Designing a minibinder for an Austwickia FeoA-like protein

The target is a ferrous iron transporter FeoA-like domain-containing protein from Austwickia.

Target sequence: MPCSKTPLPLAEMPLGVSHTLDSVTVVDGPRRRLSELGLRPGARLTVLRRTAGGGRIVSVDGSRIALDAQITHQLTGYAREATA

Starting binder sequence: SSSKRFKLNLPDLPEYNITAKTKEELEKKLNKILKMSPEEFKKVRKAARGIVSEKATTKEDFIKEVIKLFEEVQ

The two are predicted to dock like this:
């Protein structure tokens, strides 16, 4: 890949690093519910914790959301610019 | 923000999604699980796979695990 960052699925994001959500490949019904939770393209999110069975807890739009493992592979994003 | 909500997102059973700002609010909402039939609780456990430990096979242990997750992200 060139020098630009590669998007990561939520399951691969390091803890504590803010990302901008790029794509949501979840089908219409569940995608709509995720958008209502603030999980839509352009949202800023940070993974706070890994849970049992591959899930994650994320911080987004003023909330902490526990997501199952399947969803964490269907949300991808880019790391926001770190101060460095 | 100063006031952060915790959300348990169960996409296969969204009617059982839980939102709470405090442990007391969370405990009150989780008490509804104690009233579930065994069949309904099994569905909730399946929907929470990957979030709540599969070792939490009873309603009481499931509730304890969700409270633990809430406390871990404060």
């Amino acid at each position: 890949m060139p020098c630009s960052k590669t998007p990561l699925p939520l399951a691969e994001m390091p803890l504590g690093v803010s990302h901008t959500l790029d794509s949501v490949t979840v089908v219409d019904g569940p995608r709509r519910r995720l958008s209502e939770l603030g999980l839509r393209p352009g949202a800023r999110l940070t993974v706070l914790r890994r849970t049992a069975g591959g899930g994650r807890i994320v911080s987004v739009d003023g909330s902490r959301i526990a997501l199952d493992a399947q969803i964490t592979h269907q949300l991808t994003g880019y790391a926001r610019e770190a101060t460095a | 923000s100063s006031s952060k909500r915790f959300k348990l997102n169960l996409p296969d059973l969204p009617e059982y999604n839980i939102t709470a700002k405090t442990k007391e609010e969370l405990e009150k909402k989780l008490n509804k699980i104690l009233k579930m039939s065994p069949e309904e609780f099994k569905k909730v456990r399946k929907a929470a796979r990957g979030i709540v430990s599969e070792k939490a096979t009873t309603k009481e242990d499931f509730i304890k695990e969700v409270i633990k997750l809430f406390e871990e992200v404060q």

All structures and binding outcomes here are computed predictions, not measurements.

Design 1 changes the binder's F to Q at position 6 and R to Y at position 49. F6, in a strand, lightly touches target I57, R64 and A66, while R49, in helix 2, grazes target D68. Do these substitutions make the association less stable?

Prediction: Yes, it becomes less stable, and no reliable bound arrangement emerges. Either substitution could be responsible. The starting sequence remains the working design.

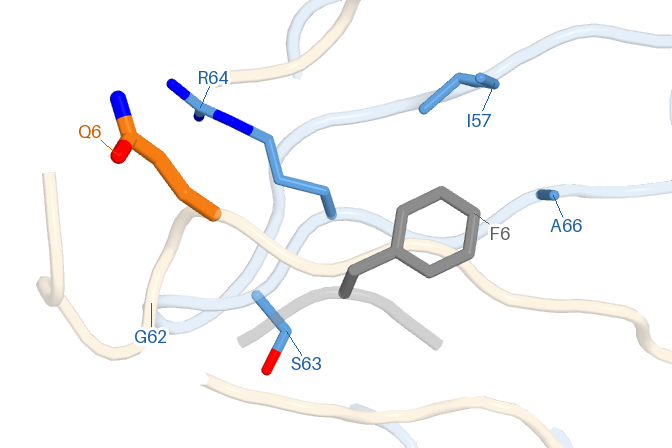
F to Q at position 6, overlaid on the earlier pose near target I57, R64 and A66, with the old side chain gray, the new one orange and target residues blue. In every panel, a dashed line is a polar contact in that particular model; the text counts only contacts that most of the models share.

Design 2 changes only F to R at position 6, replacing the ring beside target I57, R64 and A66. Should it be considered a downgrade from the working design?

Prediction: Yes, a downgrade, again without a dependable pose. Both designs lacking F6 lose ground, so its hydrophobic ring may support the binder's strand in a way its light target contacts do not reveal.

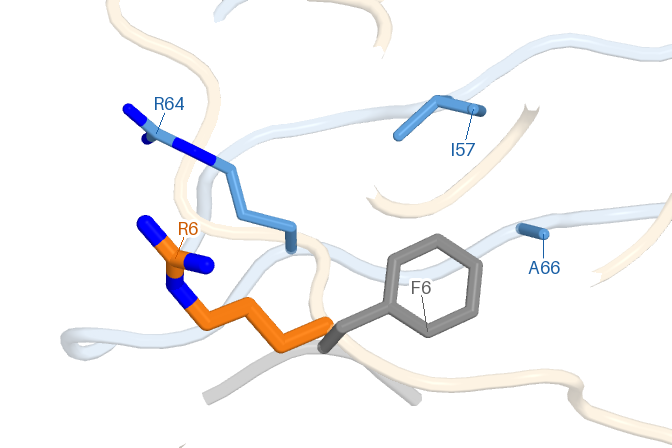
F to R at position 6, overlaid on the earlier pose near target I57, R64 and A66.

Design 3 changes R to K at position 49 and I to K at position 63. R49 grazes target D68, and I63, in helix 3, has no lasting target contact. Is binding preserved, improved or reduced?

Prediction: Improved. K49 brushes target A52 and G53, and K63 makes no consistent contact. These contacts do not explain the gain, and neither substitution can be credited alone. Both enter the working design.

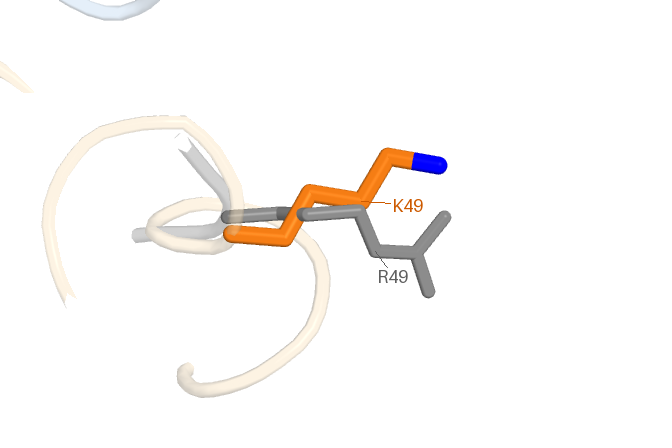
R to K at position 49, with no target residue near enough to draw.

Design 4 changes P to Q at position 11, where the loop proline rests against target D68 and I71. Does it retain less affinity than the working design?

Prediction: No, it holds far more. Q11 keeps the contact with target I71 but leaves D68. Elsewhere, binder R5 gains a hydrogen bond to target S63, and binder N9 loses its packing on target L37. Removing proline's ring may let the loop settle more comfortably, though the contacts alone hardly account for so large a gain. Q11 is carried forward.

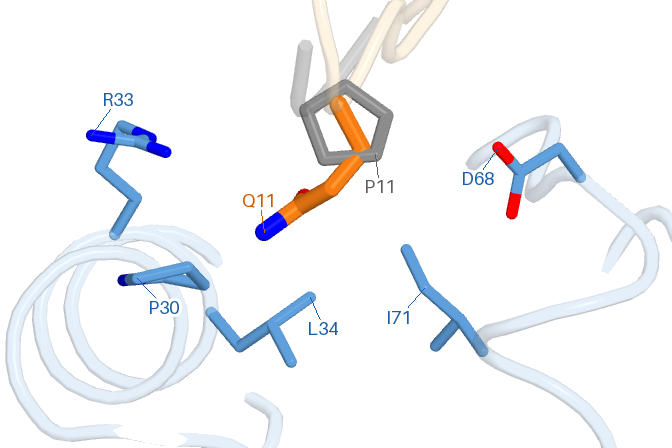
P to Q at position 11, with target P30, R33, L34, D68 and I71.

Design 5 changes P to K at position 14, a loop residue lying against target R33. Does it outperform the working design at binding?

Prediction: No, it underperforms badly. K14 still touches target R33 but places a positive charge beside it, and binder R5 loses its hydrogen bond to target S63. Repulsion is the likely cause, perhaps compounded by losing proline's rigidity. P14 stays.

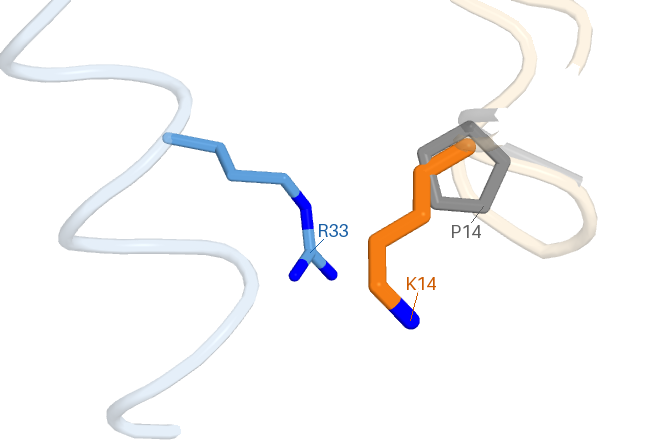
P to K at position 14, with target R33.

Design 6 changes K to Q at position 7. This strand residue packs against target L37, S63 and I65 and forms backbone hydrogen bonds with target R64 and A66. Does the substitution make the association less stable?

Prediction: No, it becomes more stable. Q7 keeps the backbone pairing and the packing on target L37, while binder R5 now lies against target S63. Despite giving up some side-chain contact, neutral glutamine may suit this partly hydrophobic, arginine-flanked patch better than lysine does. Q7 joins the working design.

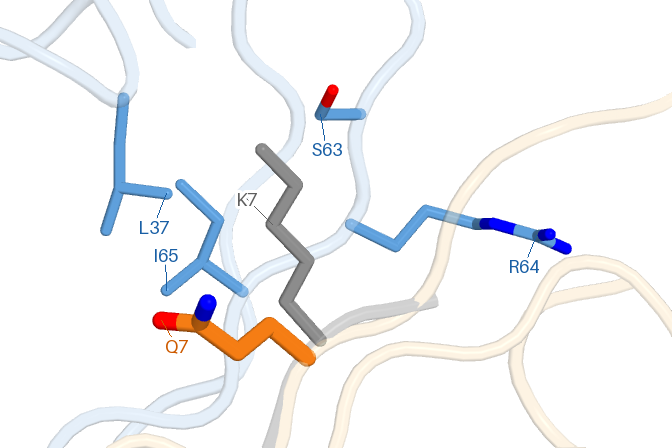
K to Q at position 7, with target L37, S63, R64 and I65.

Design 7 changes I to R at position 51, where the loop isoleucine nestles against target A66, L67 and D68. Is this a downgrade?

Prediction: Yes, a large one, with no credible pose. Arginine could in principle pair with target D68, but the site probably needs compact hydrophobic packing. I51 stays.

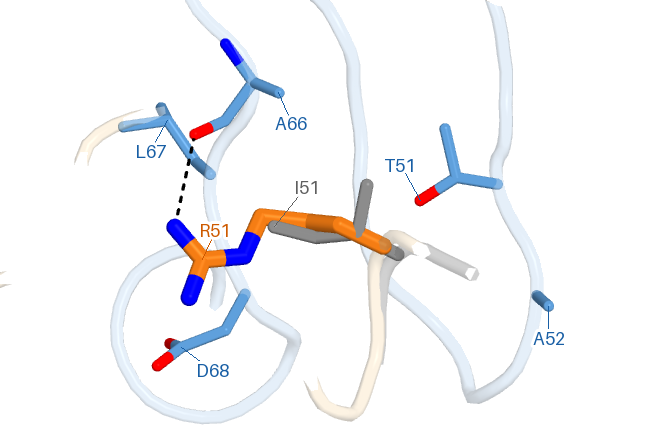
I to R at position 51, with target T51, A52, A66, L67 and D68.

Design 8 changes D to K at position 12, in a loop, and K to E at position 28, in helix 1. Neither original residue touches the target consistently. Is binding preserved, improved or reduced?

Prediction: Preserved. K12 forms a hydrogen bond to target Q70, while E28 stays out of the interface. A bond at the edge may add little because water can satisfy the same groups. Neither substitution is kept.

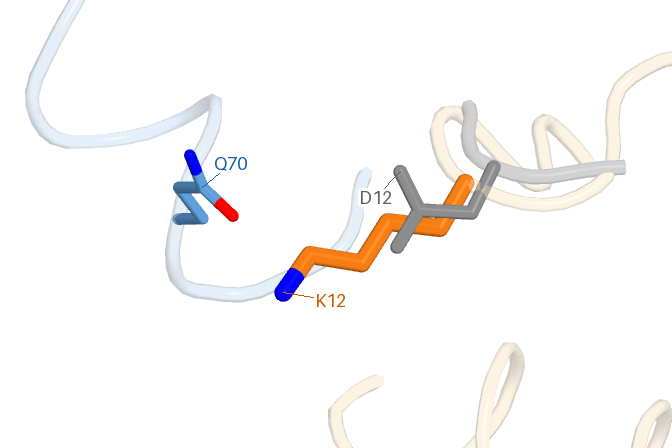
D to K at position 12, with target Q70.

Design 9 changes N to K at position 9 and G to K at position 50, both in loops. N9 pairs its backbone with target A66 and packs against target L67. G50 makes backbone hydrogen bonds to target T51 and G55. Does this design retain less affinity?

Prediction: Yes, far less, and its placement on the target becomes uncertain. Long, charged side chains may disturb close backbone pairing at either site, but their effects cannot be separated. Both are dropped.

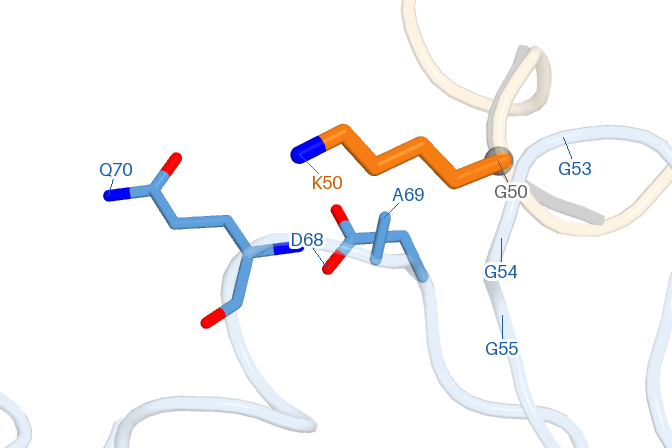
G to K at position 50, overlaid on the earlier pose near target G53, G55, D68 and A69.

Design 10 changes G to M at position 50 and E to A at position 72. G50 bonds through its backbone to target T51 and G55, and E72, in helix 3, lies against target R49. Does it outperform the working design?

Prediction: No, it falls far short. M50 keeps the backbone bonds and adds packing on target G53, D68 and A69, while A72 still touches target R49. Crowding at position 50 or losing the negative charge near that arginine could each contribute. The working design is unchanged.

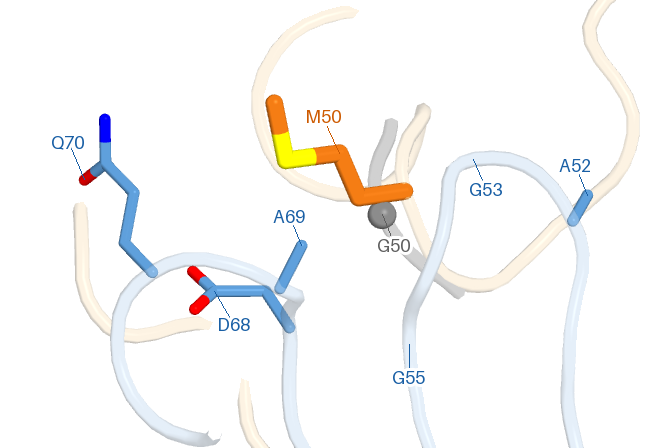
G to M at position 50, with target A52, G53, G55, D68 and A69.

Design 11 changes R to N at position 5. This loop arginine packs against and hydrogen bonds to target S63, and pairs its backbone with target R64. Is the association less stable?

Prediction: No, stability is about the same. N5 loses the contacts with target S63 but keeps the backbone bond, suggesting that the backbone matters more here. R5 is retained.

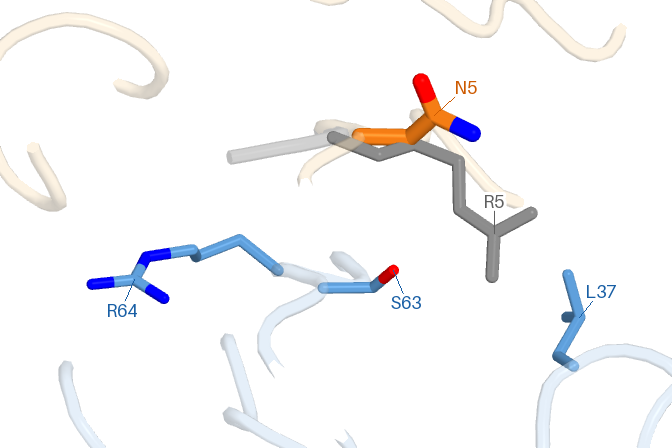
R to N at position 5, with target L37, S63 and R64.

Design 12 changes V to W at position 73. At the end of helix 3, this valine sits among target L48, R49, I57 and R64, and its backbone hydrogen bonds to that last residue. Should the design count as a downgrade?

Prediction: Yes, a severe one, with no convincing bound structure. Tryptophan is hydrophobic too, but probably too large for the space valine fills. V73 stays.

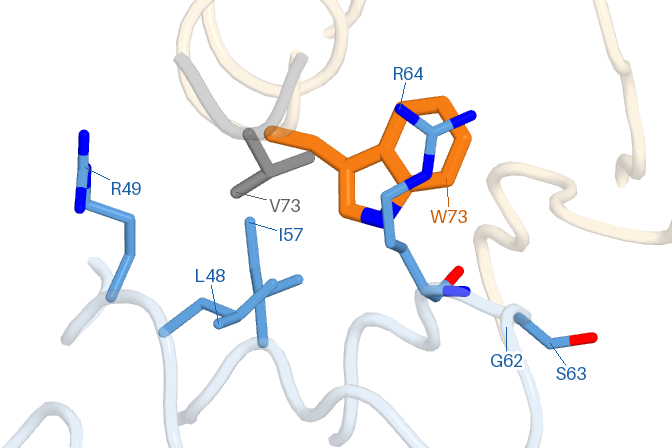
V to W at position 73, overlaid on the earlier pose near target L48, R49, I57 and R64.

Design 13 changes only G to Y at position 50, where the backbone bonds to target T51 and G55. Is binding preserved, improved or reduced?

Prediction: Greatly reduced. Y50 keeps those bonds and adds packing on target G53, D68 and A69, and binder I51 gains contact with target T51. More contact evidently need not mean a better fit. Every design replacing G50 fares much worse, suggesting that this loop needs glycine's small size or backbone freedom. G50 stays.

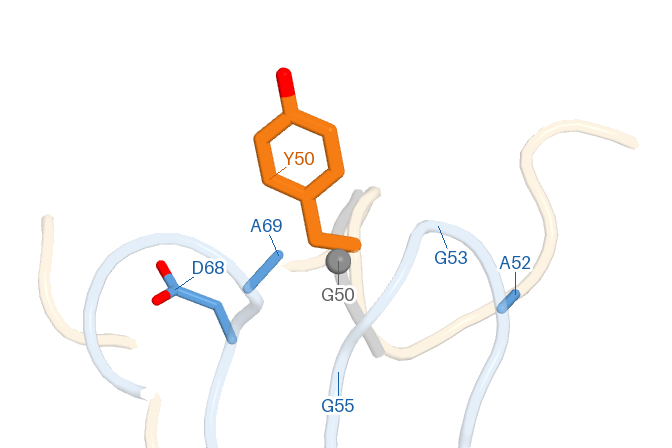
G to Y at position 50, with target A52, G53, G55, D68 and A69.

Design 14 changes T to S at position 58, a loop residue with no persistent target contact. Does it retain less affinity?

Prediction: No, it retains about the same. S58 also stays clear of the target, as expected for a conservative substitution outside the interface. It is not adopted.

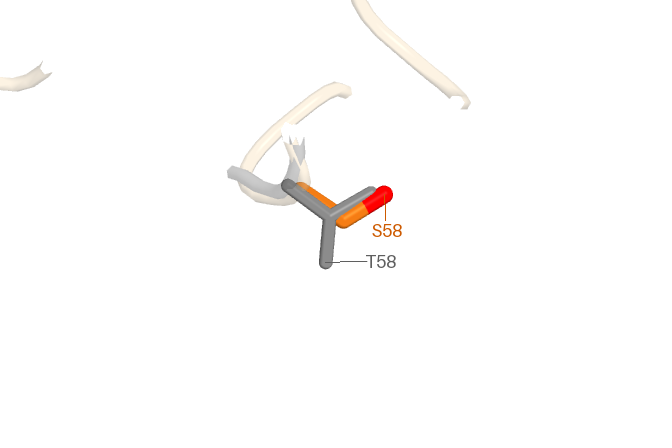
T to S at position 58, with no target residue near enough to draw.

Design 15 changes E to D at position 72, shortening the side chain that rests on target R49. Does it outperform the working design?

Prediction: No, they perform alike. D72 trades that packing for a backbone hydrogen bond to target R49. Binder I51 gains contact with target T51, while binder R5 loses its hold on target S63. With the charge preserved, these small shifts may balance out. E72 is retained.

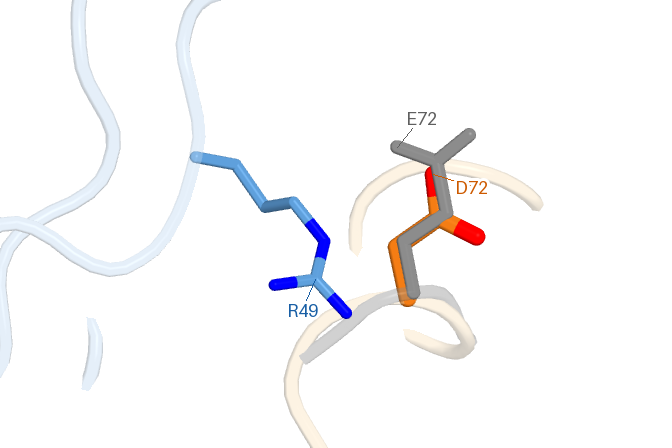
E to D at position 72, with target R49.

Design 16 changes I to K at position 51, which packs against target A66, L67 and D68. Does this make the association less stable?

Prediction: Yes, much less stable, with no well-defined pose. Lysine fares like arginine, strengthening the inference that a nearby aspartate cannot compensate for losing isoleucine's hydrophobic fit. I51 stays.

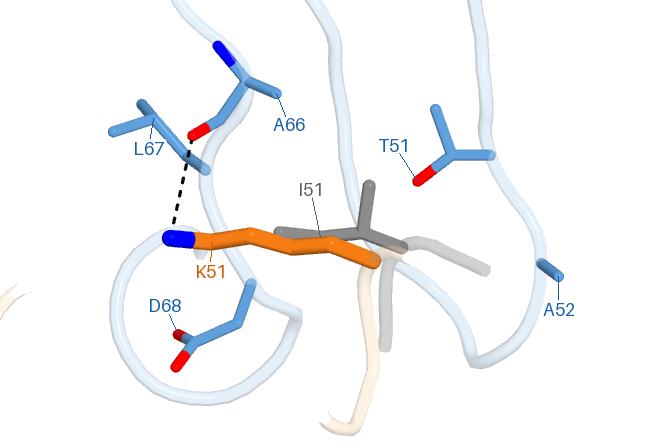
I to K at position 51, with target T51, A52, A66, L67 and D68.

Design 17 changes R to S at position 5 and Q to Y at position 74. R5 contacts target S63 and pairs its backbone with target R64, which the terminal Q74 only grazes. Is this a downgrade?

Prediction: Yes, a downgrade. S5 makes backbone hydrogen bonds to target S63 and R64, and Y74 packs against the same arginine. Position 5 tolerated asparagine, which casts some suspicion on the tyrosine, but neither substitution is tested alone and the contacts do not explain the loss. Both are discarded.

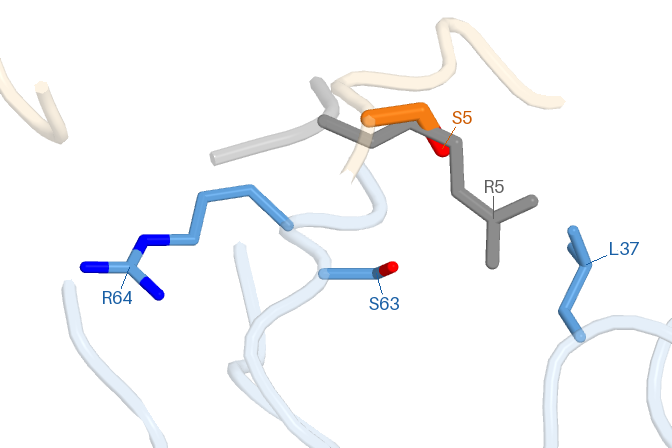
R to S at position 5, with target L37, S63 and R64.

The best overall is design 6, which carries K to Q at position 7, P to Q at position 11, R to K at position 49 and I to K at position 63. It is predicted to bind far better than the start, with a confidently modelled interface.

Final binder sequence: SSSKRFQLNLQDLPEYNITAKTKEELEKKLNKILKMSPEEFKKVRKAAKGIVSEKATTKEDFKKEVIKLFEEVQ

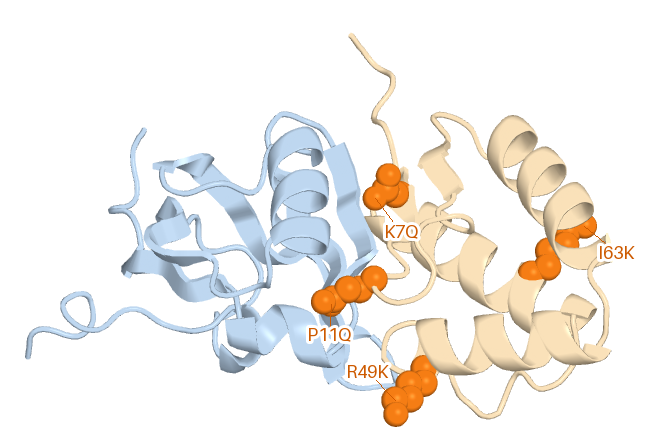
The final complex, with the target pale blue, the binder pale orange and side chains that differ from the start as orange spheres.

The predictions favor a binder that pairs its backbone with target R64 and A66 through positions 5, 7 and 9. Position 5 accepts arginine or asparagine, position 6 does best with its phenylalanine, and position 7 prefers glutamine to lysine beside target L37. In the following loop, they favor Q11, which in the final model lies against target P30 and I71, and uncharged P14 against target R33.

They also favor binder G50 for close backbone bonding to target T51 and G55, followed by hydrophobic I51 against target A66, L67 and D68. On helix 3, binder L69 covers target I57, compact V73 fits among target L48, R49, I57 and R64, and either glutamate or aspartate serves at position 72 beside target R49. The predictions argue against positive charge at binder positions 6, 14 and 51 and against bulk at positions 50 and 73, even where a larger side chain adds contacts.